Client: The target is adenosylmethionine decarboxylase from Bacteroidota: MVGKHFILDVFECDERSISFVKSIQELCNNLVKVLELKKVEEAYKQFQPVGVTGILLLEESHLSIHTWPEKRYVALDIFSCKSFDTSKVEDLVIQCFQTKILKPTLIDRG

The starting nanobody is: EVQLLESGGGEVQPGGSLRLSCAASGFTFSRAALSWYRQAPGKQREWVSTILSRGLTLYAESVKGRFTISRDNAKNTLYLQMSSLRAEDTAVYYCATLRRPWGDLFGPDPLYWGQGTLVTVKP

Predicted structure:
């Protein structure tokens, strides 16, 4: 085993909180800090009129996020060979996207 | 209107303990991220601790293991239990919240602040 891949489907999100790059960038920066990971590079794409794709290169692997405000849905992926607390991810997402409807999946890689 | 009122500050000897309280009103307390900040004389306000709506607690490295943040949603009250206090903990302590669910949880500029309560740790 070389790492864990945490896949989180987030439903019934507040549309405003998942529509624009700034909001998603703030969430991703909070995640990196809370999980004690280190960001190396990042890229974000703003879709029109709303919706975001974000990807972060981490020292320990990657984080990606895709939002569909029209569906009130977010797909979040974190892969890391460094240990991280998935309950912290869920708590941040619940706080930031104002929802409690999550579908977590944790996969061992390697 | 958002109101945050801190209490529980005072003078204490090094190694002592204090419990700060923050009574809150004017927003949905149970859904809010809530924070403590502090400001020593002549310094910028610095983040101390945050508790999220689901109970995740976060601490600045300088206070980790000595301070415990908690919330009582039934009483709309935020707490900071401080122990093993040091002279460097002397500051005005502020209760704070972000109105929105997103933003920089660790930044110097939360949207709402209380009036502050002074904690003095004797040298």
């Amino acid at each position: 085993m070389v790492g864990k891949h945490f896949i989180l489907d987030v439903f019934e999100c507040d549309e405003r909180s998942i529509s624009f790059v700034k909001s998603i960038q703030e969430l991703c920066n909070n995640l990196v800090k809370v999980l004690e990971l280190k960001k190396v590079e990042e890229a974000y794409k703003q879709f029109q009129p709303v919706g975001v794709t974000g990807i972060l290169l981490l020292e320990e692997s990657h984080l990606s996020i895709h939002t569909w405000p029209e569906k009130r849905y977010v797909a979040l992926d974190i892969f890391s060979c460094k240990s991280f607390d998935t309950s912290k991810v869920e708590d941040l997402v619940i706080q930031c996207f104002q929802t409690k409807i999550l579908k977590p999946t944790l996969i061992d890689r390697g | 209107e958002v109101q945050l009122l801190e209490s529980g500050g005072g003078e204490v000897q090094p190694g002592g303990s204090l419990r700060l309280s923050c009574a809150a009103s004017g927003f949905t307390f149970s859904r809010a991220a809530l924070s403590w900040y502090r400001q020593a004389p002549g310094k910028q306000r610095e983040w101390v601790s945050t508790i999220l709506s689901r109970g995740l607690t976060l601490y600045a490295e300088s206070v980790k293991g000595r301070f415990t943040i908690s919330r009582d949603n039934a009483k709309n009250t935020l707490y900071l239990q401080m122990s093993s206090l040091r002279a460097e903990d002397t500051a005005v302590y502020y209760c704070a919240t972000l109105r929105r669910p997103w933003g920089d949880l660790f930044g110097p500029d939360p949207l709402y602040w209380g009036q502050g309560t002074l904690v003095t740790v004797k040298p």

Consultant: Every structure and outcome here is a computed prediction, with nothing measured at the bench.

Client: What do p.Arg31Asn and p.Leu58Tyr do to the binder in the first trial?

Consultant: The pair underperforms in silico, so the starting design remains the current lead. Arg31 in CDR1 hydrogen-bonds to target Gln95 and Gln98, and Leu58 in CDR2 rests against target Val34. The variant has no reliable placement, and neither change can be blamed alone.

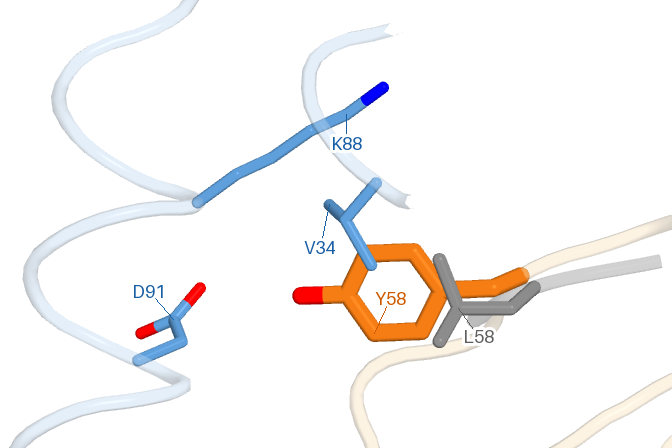
The p.Leu58Tyr change near target Val34, Lys88 and Asp91, with the old side chain gray, the new one orange and target residues blue. Here and below, any dashes link polar atoms that lie close in one sampled model; some don't hold up in repeat predictions, and the text doesn't count them.

Client: What about p.Trp102Tyr in CDR3?

Consultant: It is predicted to be harmful and is dropped. Tryptophan lies against target Arg16 and Ser17, whereas tyrosine leaves the binding geometry uncertain. A smaller ring may cover that patch too poorly.

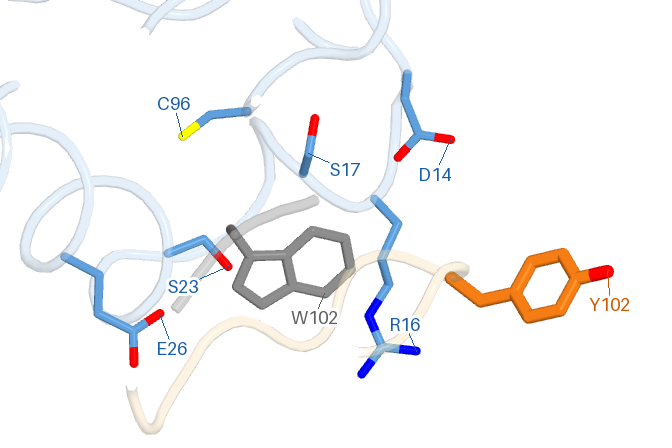
The p.Trp102Tyr variant laid onto the earlier pose, near target Arg16, Ser17 and Cys96.

Client: And p.Arg100Gln, in the same loop?

Consultant: This outperforms the start in silico and becomes the current lead. Neither side chain touches the target consistently, so contacts do not explain the gain. Shedding a positive charge might suit the loop's surroundings.

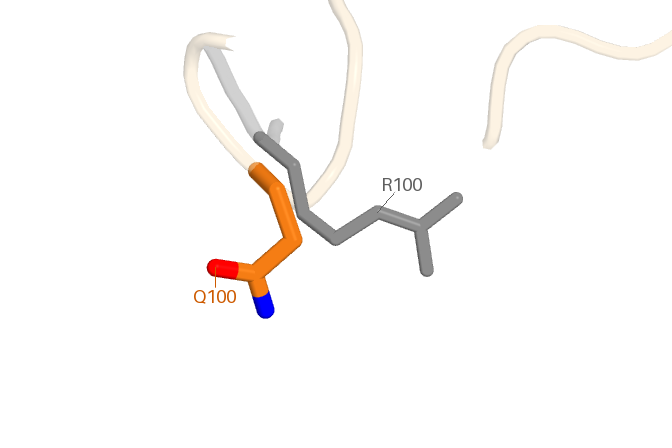
The p.Arg100Gln change, with no target residue close enough to draw.

Client: With Gln100 in place, how does p.Leu58Pro fare?

Consultant: It is predicted to be tolerated, but brings no gain and is not kept. Proline only grazes target Val34, and binder Arg31 and Ala33 lose contacts with target Gln98 and Gln95, respectively. New contacts may compensate: binder Leu56 reaches Val34, Trp47 meets target Lys33, and Lys64 forms a salt bridge with target Glu36.

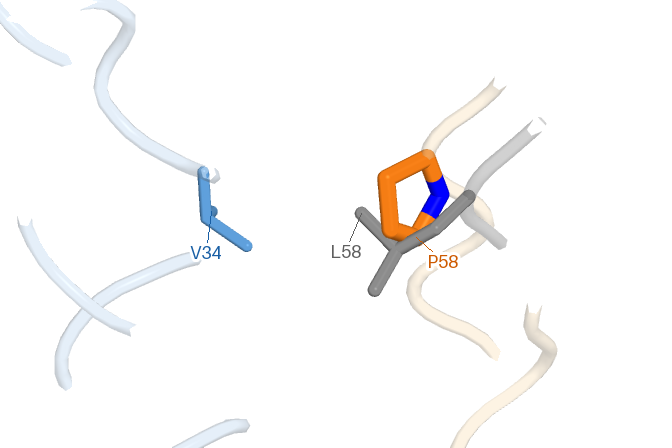
The p.Leu58Pro change beside target Val34.

Client: What happens with p.Gln100Phe plus p.Gly103Val?

Consultant: Together they underperform the current lead in silico. Position 100 still has no steady contact, while valine loses glycine's backbone hydrogen bond to target Asn30. Binder Arg31 also lets go of target Gln98, and Trp102 of target Ser17. A branched side chain may fit badly at 103, though this trial does not isolate it.

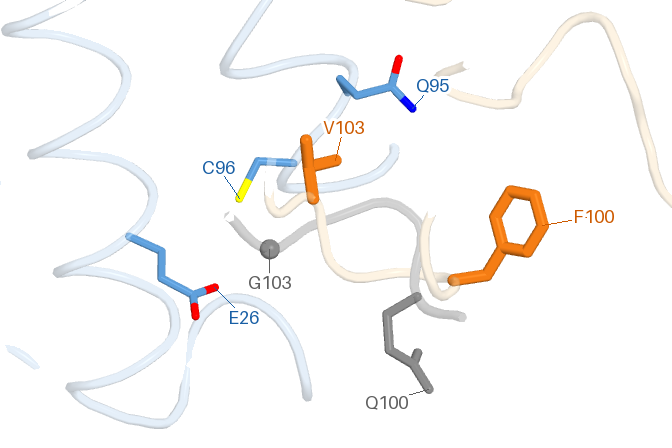
The p.Gly103Val and p.Gln100Phe changes with target Glu26, Gln95 and Cys96.

Client: Does p.Leu98Pro matter?

Consultant: It is predicted to be harmless, with no benefit, so the current lead stays. Neither residue at this CDR3 position engages the target steadily. The hydrogen bond from binder Arg31 to the backbone of target Gln98 disappears, which suggests it is dispensable.

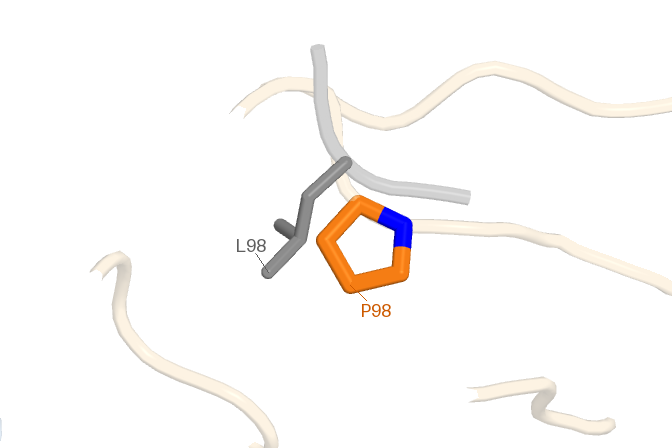
The p.Leu98Pro change, with no target residue within drawing range.

Client: How about p.Asp104Arg with p.Phe106Arg?

Consultant: That combination is predicted to be severely damaging. In the current lead, Asp104 skims target Glu26 and Asn30, and Phe106 leans on target Asn30 and Lys33. No dependable complex emerges with the arginines. Positive charge near Lys33 could be unfavorable, as could losing the ring.

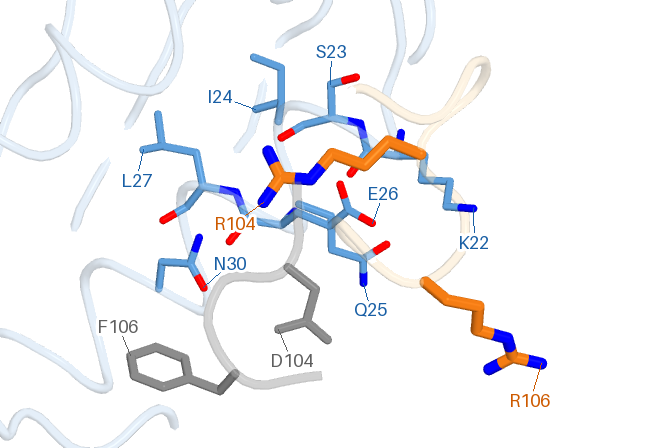
The p.Asp104Arg and p.Phe106Arg variant laid onto the earlier pose, near target Ser23, Glu26 and Asn30.

Client: And p.Asp104His by itself?

Consultant: It underperforms by a wide margin in silico, and the binder's placement becomes unclear. Aspartate's faint contacts with target Glu26 and Asn30 do not explain so large an effect. Its charge or small size may help shape CDR3.

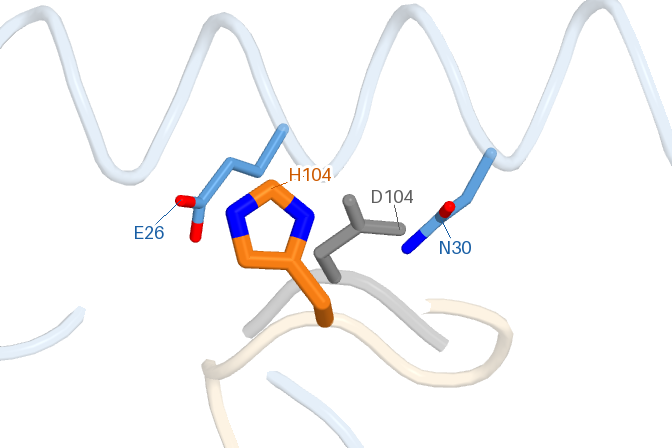
The p.Asp104His change near target Glu26 and Asn30.

Client: What does p.Phe106Thr do?

Consultant: The change is predicted to be harmful. Threonine trades the ring's packing on target Asn30 and Lys33 for a hydrogen bond to that lysine. Binder Asp104 gains a salt bridge to it too, and Leu56 reaches target Val34, while Ala33 leaves target Gln95. The added polar contacts apparently cannot replace a broad nonpolar face.

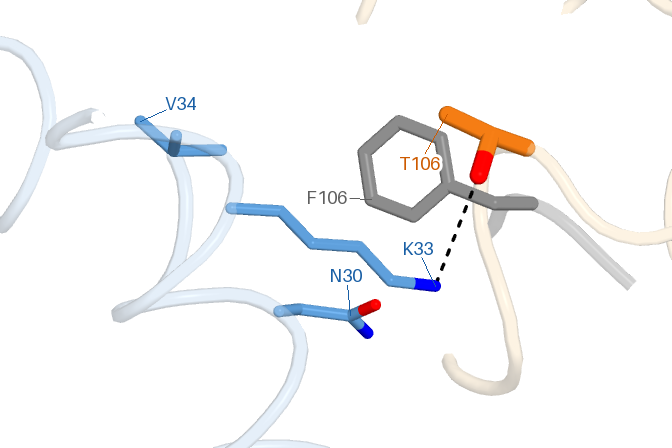
The p.Phe106Thr change with target Asn30, Lys33 and Val34.

Client: What comes of combining p.Ser53Tyr and p.Pro101Leu?

Consultant: The variant underperforms heavily in silico. Tyr53 keeps the backbone hydrogen bond to target Gln95 and packs against it and neighboring Ile94, but serine's side-chain bond is gone. Leu101 still meets target Gln98, yet lacks proline's backbone bond to Gln95. Binder Arg31 and Ala33 lose contacts too, although Gly103 gains a bond to target Glu26. Disturbed bonding around Gln95 is a plausible cause, with each change's share unknown.

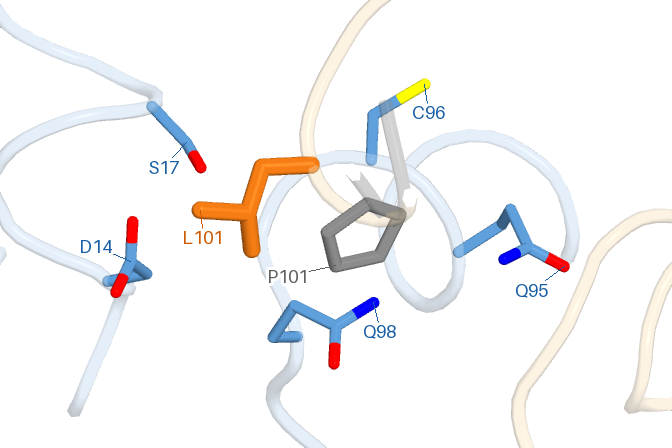
The p.Pro101Leu change near target Gln95, Cys96 and Gln98.

Client: How does CDR2 respond to p.Leu56Phe?

Consultant: This is predicted to be very damaging. Leucine sits against target Lys88 and Asp91, probably using the hydrocarbon portions of their side chains. Phenylalanine yields no trustworthy arrangement, perhaps because its ring is too bulky.

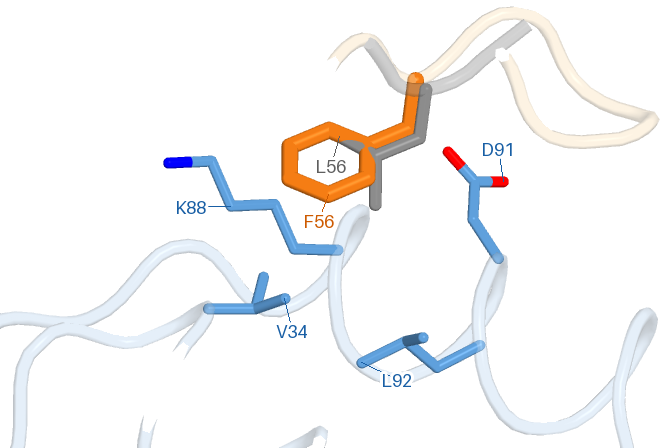
The p.Leu56Phe change among target Val34, Lys88, Asp91 and Leu92.

Client: And p.Leu56Ile?

Consultant: Isoleucine also underperforms sharply in silico. Leucine's packing on target Lys88 and Asp91 gives way to an unresolved complex. These residues are isomers, so bulk alone cannot be the explanation. The site seems to need leucine's shape, which branches farther from the backbone.

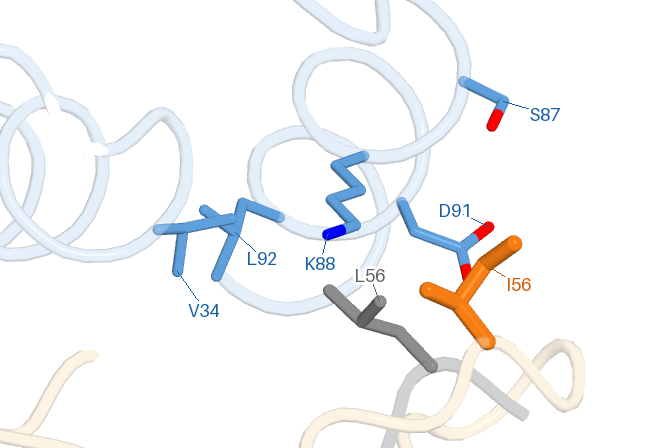
The p.Leu56Ile change among target Ser87, Lys88, Asp91 and Leu92.

Client: What about p.Leu56Tyr together with p.Trp102Gly?

Consultant: They are predicted to be highly harmful. The leucine against target Lys88 and Asp91 is replaced, and so is the tryptophan covering target Arg16, Ser17 and Cys96. The new contacts cannot be read reliably, and either loss could contribute.

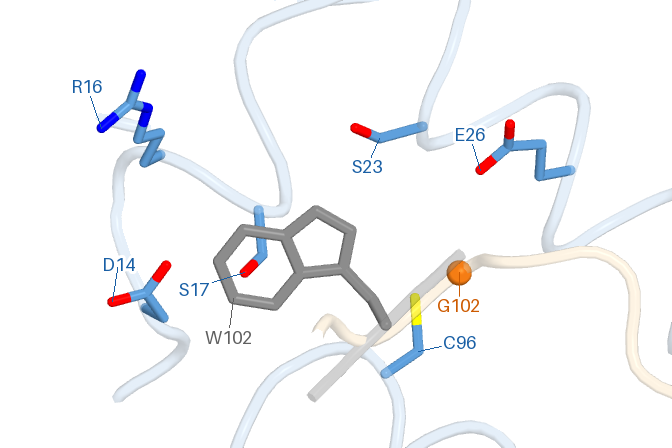
The p.Trp102Gly change near target Arg16, Ser17 and Cys96.

Client: How do p.Leu58Phe and p.Trp102Arg compare with the current lead?

Consultant: In silico they underperform it greatly. Leu58 normally touches target Val34, and Trp102 the patch around target Arg16, but this variant has no convincing fit. Since position 58 tolerates proline, I suspect the tryptophan's loss more, although a ring at 58 is not tested alone.

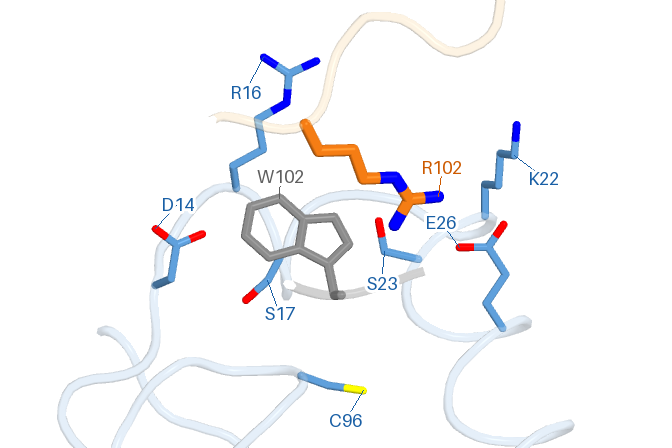
The variant carrying p.Trp102Arg laid onto the earlier pose, near target Asp14, Arg16 and Ser17.

Client: What is the effect of p.Phe106Tyr?

Consultant: It is predicted to be strongly damaging. Phenylalanine packs against target Asn30 and Lys33, and merely adding a hydroxyl leaves the complex ill-defined. There may be no room or bonding partner for that group. Together with threonine's result, this suggests a preference for a nonpolar ring.

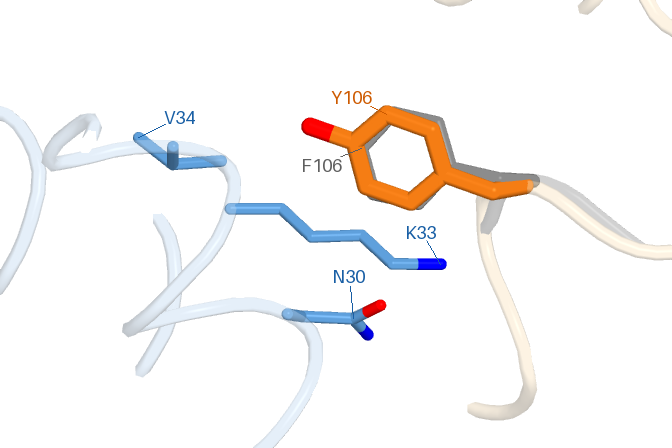
The p.Phe106Tyr change beside target Asn30, Lys33 and Val34.

Client: And the trial with p.Thr57Ala and p.Arg99Lys?

Consultant: The pair is predicted to be advantageous, and both join Gln100 in the current lead. Neither position holds a lasting target contact before or after, but binder Leu52 gains packing on target Asp91. The loops may settle differently, though neither change can take the credit alone.

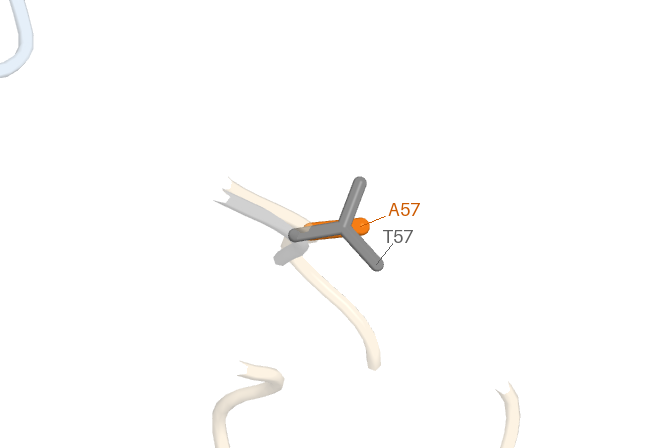
The p.Thr57Ala change, with no target residue near enough to show.

Client: On that background, what does p.Arg54Ser do?

Consultant: It is predicted to be tolerated, performing about level, and is not carried forward. Serine still touches target Asp91 but gives up the salt bridge to it and the packing on target Ile94. Binder Trp102 slips off target Ser23, while Pro101 gains a backbone hydrogen bond to target Gln95. The salt bridge therefore seems optional, perhaps because water competes for those charges.

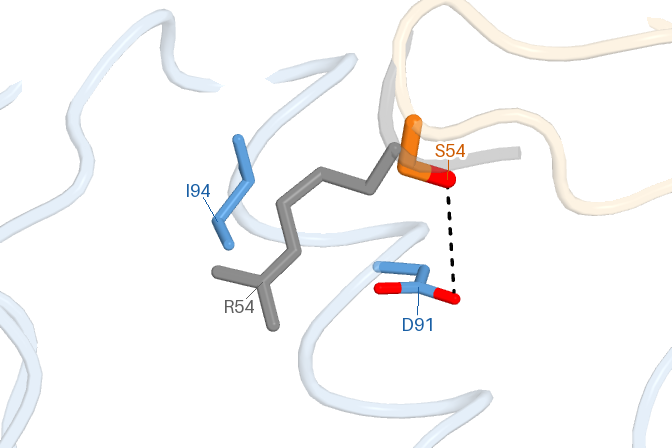
The p.Arg54Ser change with target Asp91 and Ile94.

Client: How does p.Ala32Arg in CDR1 turn out?

Consultant: It is predicted to be helpful and enters the current lead. Arginine, like alanine, only brushes target Gln95. Binder Pro101 gains its backbone bond to that glutamine, while Ala33 loses contact with it and Trp102 loses packing on target Ser23. Any explanation is tentative, because the Pro101 bond also appears with p.Arg54Ser without a net gain.

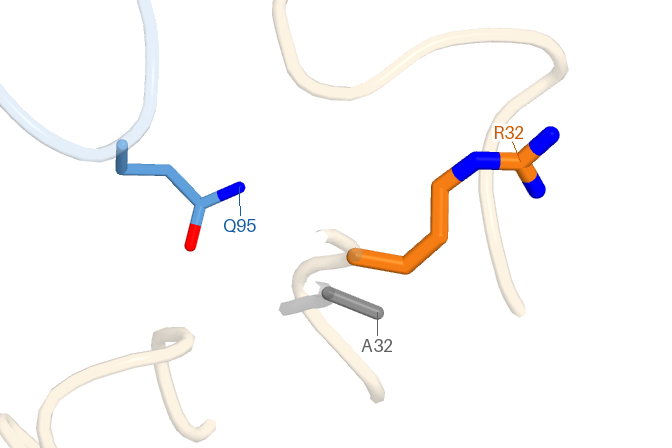
The p.Ala32Arg change beside target Gln95.

Client: What about p.Gln100Glu with p.Gly103Thr?

Consultant: This variant underperforms drastically in silico, so the current lead stands. Glu100 loses glutamine's light touch on target Arg16, and Thr103 lacks the backbone bond to target Asn30. Binder Pro101 loses its bond to target Gln95, despite new packing by Pro101 on target Cys96 and by Trp102 on target Ser23 and Glu26. The loop may need glycine, but both replacements at 103 come with a change at 100.

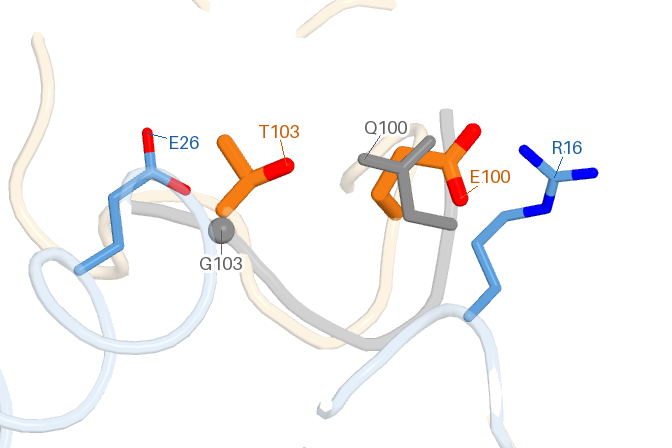
The p.Gly103Thr and p.Gln100Glu changes with target Arg16 and Glu26.

Client: Which design is best overall?

Consultant: The one carrying p.Ala32Arg, p.Thr57Ala, p.Arg99Lys and p.Arg100Gln, which far outperforms the start in silico and has a confidently modelled interface. Its sequence is: EVQLLESGGGEVQPGGSLRLSCAASGFTFSRRALSWYRQAPGKQREWVSTILSRGLALYAESVKGRFTISRDNAKNTLYLQMSSLRAEDTAVYYCATLKQPWGDLFGPDPLYWGQGTLVTVKP

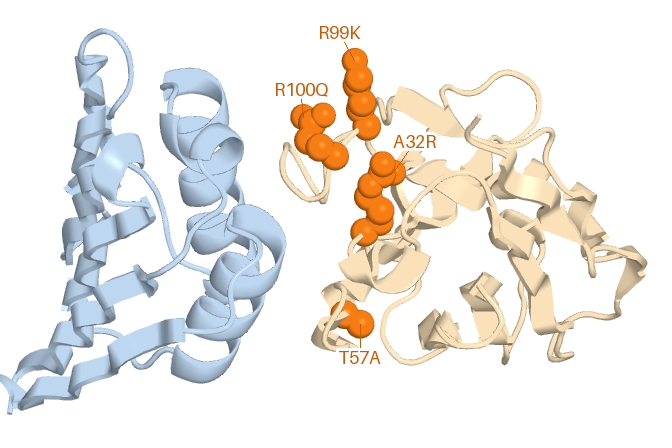
The whole final complex, with the target pale blue, the binder pale orange and side chains that differ from the start as orange spheres.

Client: So what does this target want from a binder?

Consultant: The predictions favor hydrogen bonds to target Gln95 from the backbones of binder Arg31, Ser53 and Pro101, and from serine's small polar side chain. Target Asn30 likewise bonds to the backbones of binder Gly103 and Leu105.

Around those bonds, they favor closely fitting nonpolar side chains: Leu52 on target Leu92 and Gln95, Leu56 on target Lys88 and Asp91, Trp102 across target Asp14, Arg16, Ser17 and Cys96, and Phe106 on target Asn30, Lys33 and Val34. Binder positions 54 and 58 are more forgiving, accepting serine and proline respectively.

The predicted gains come from binder residues with little direct contact: Arg32, Gln100, and Ala57 together with Lys99. The predictions favor keeping these, along with Asp104 and probably Gly103, and avoiding even similar-looking substitutes at 56, 102 and 106.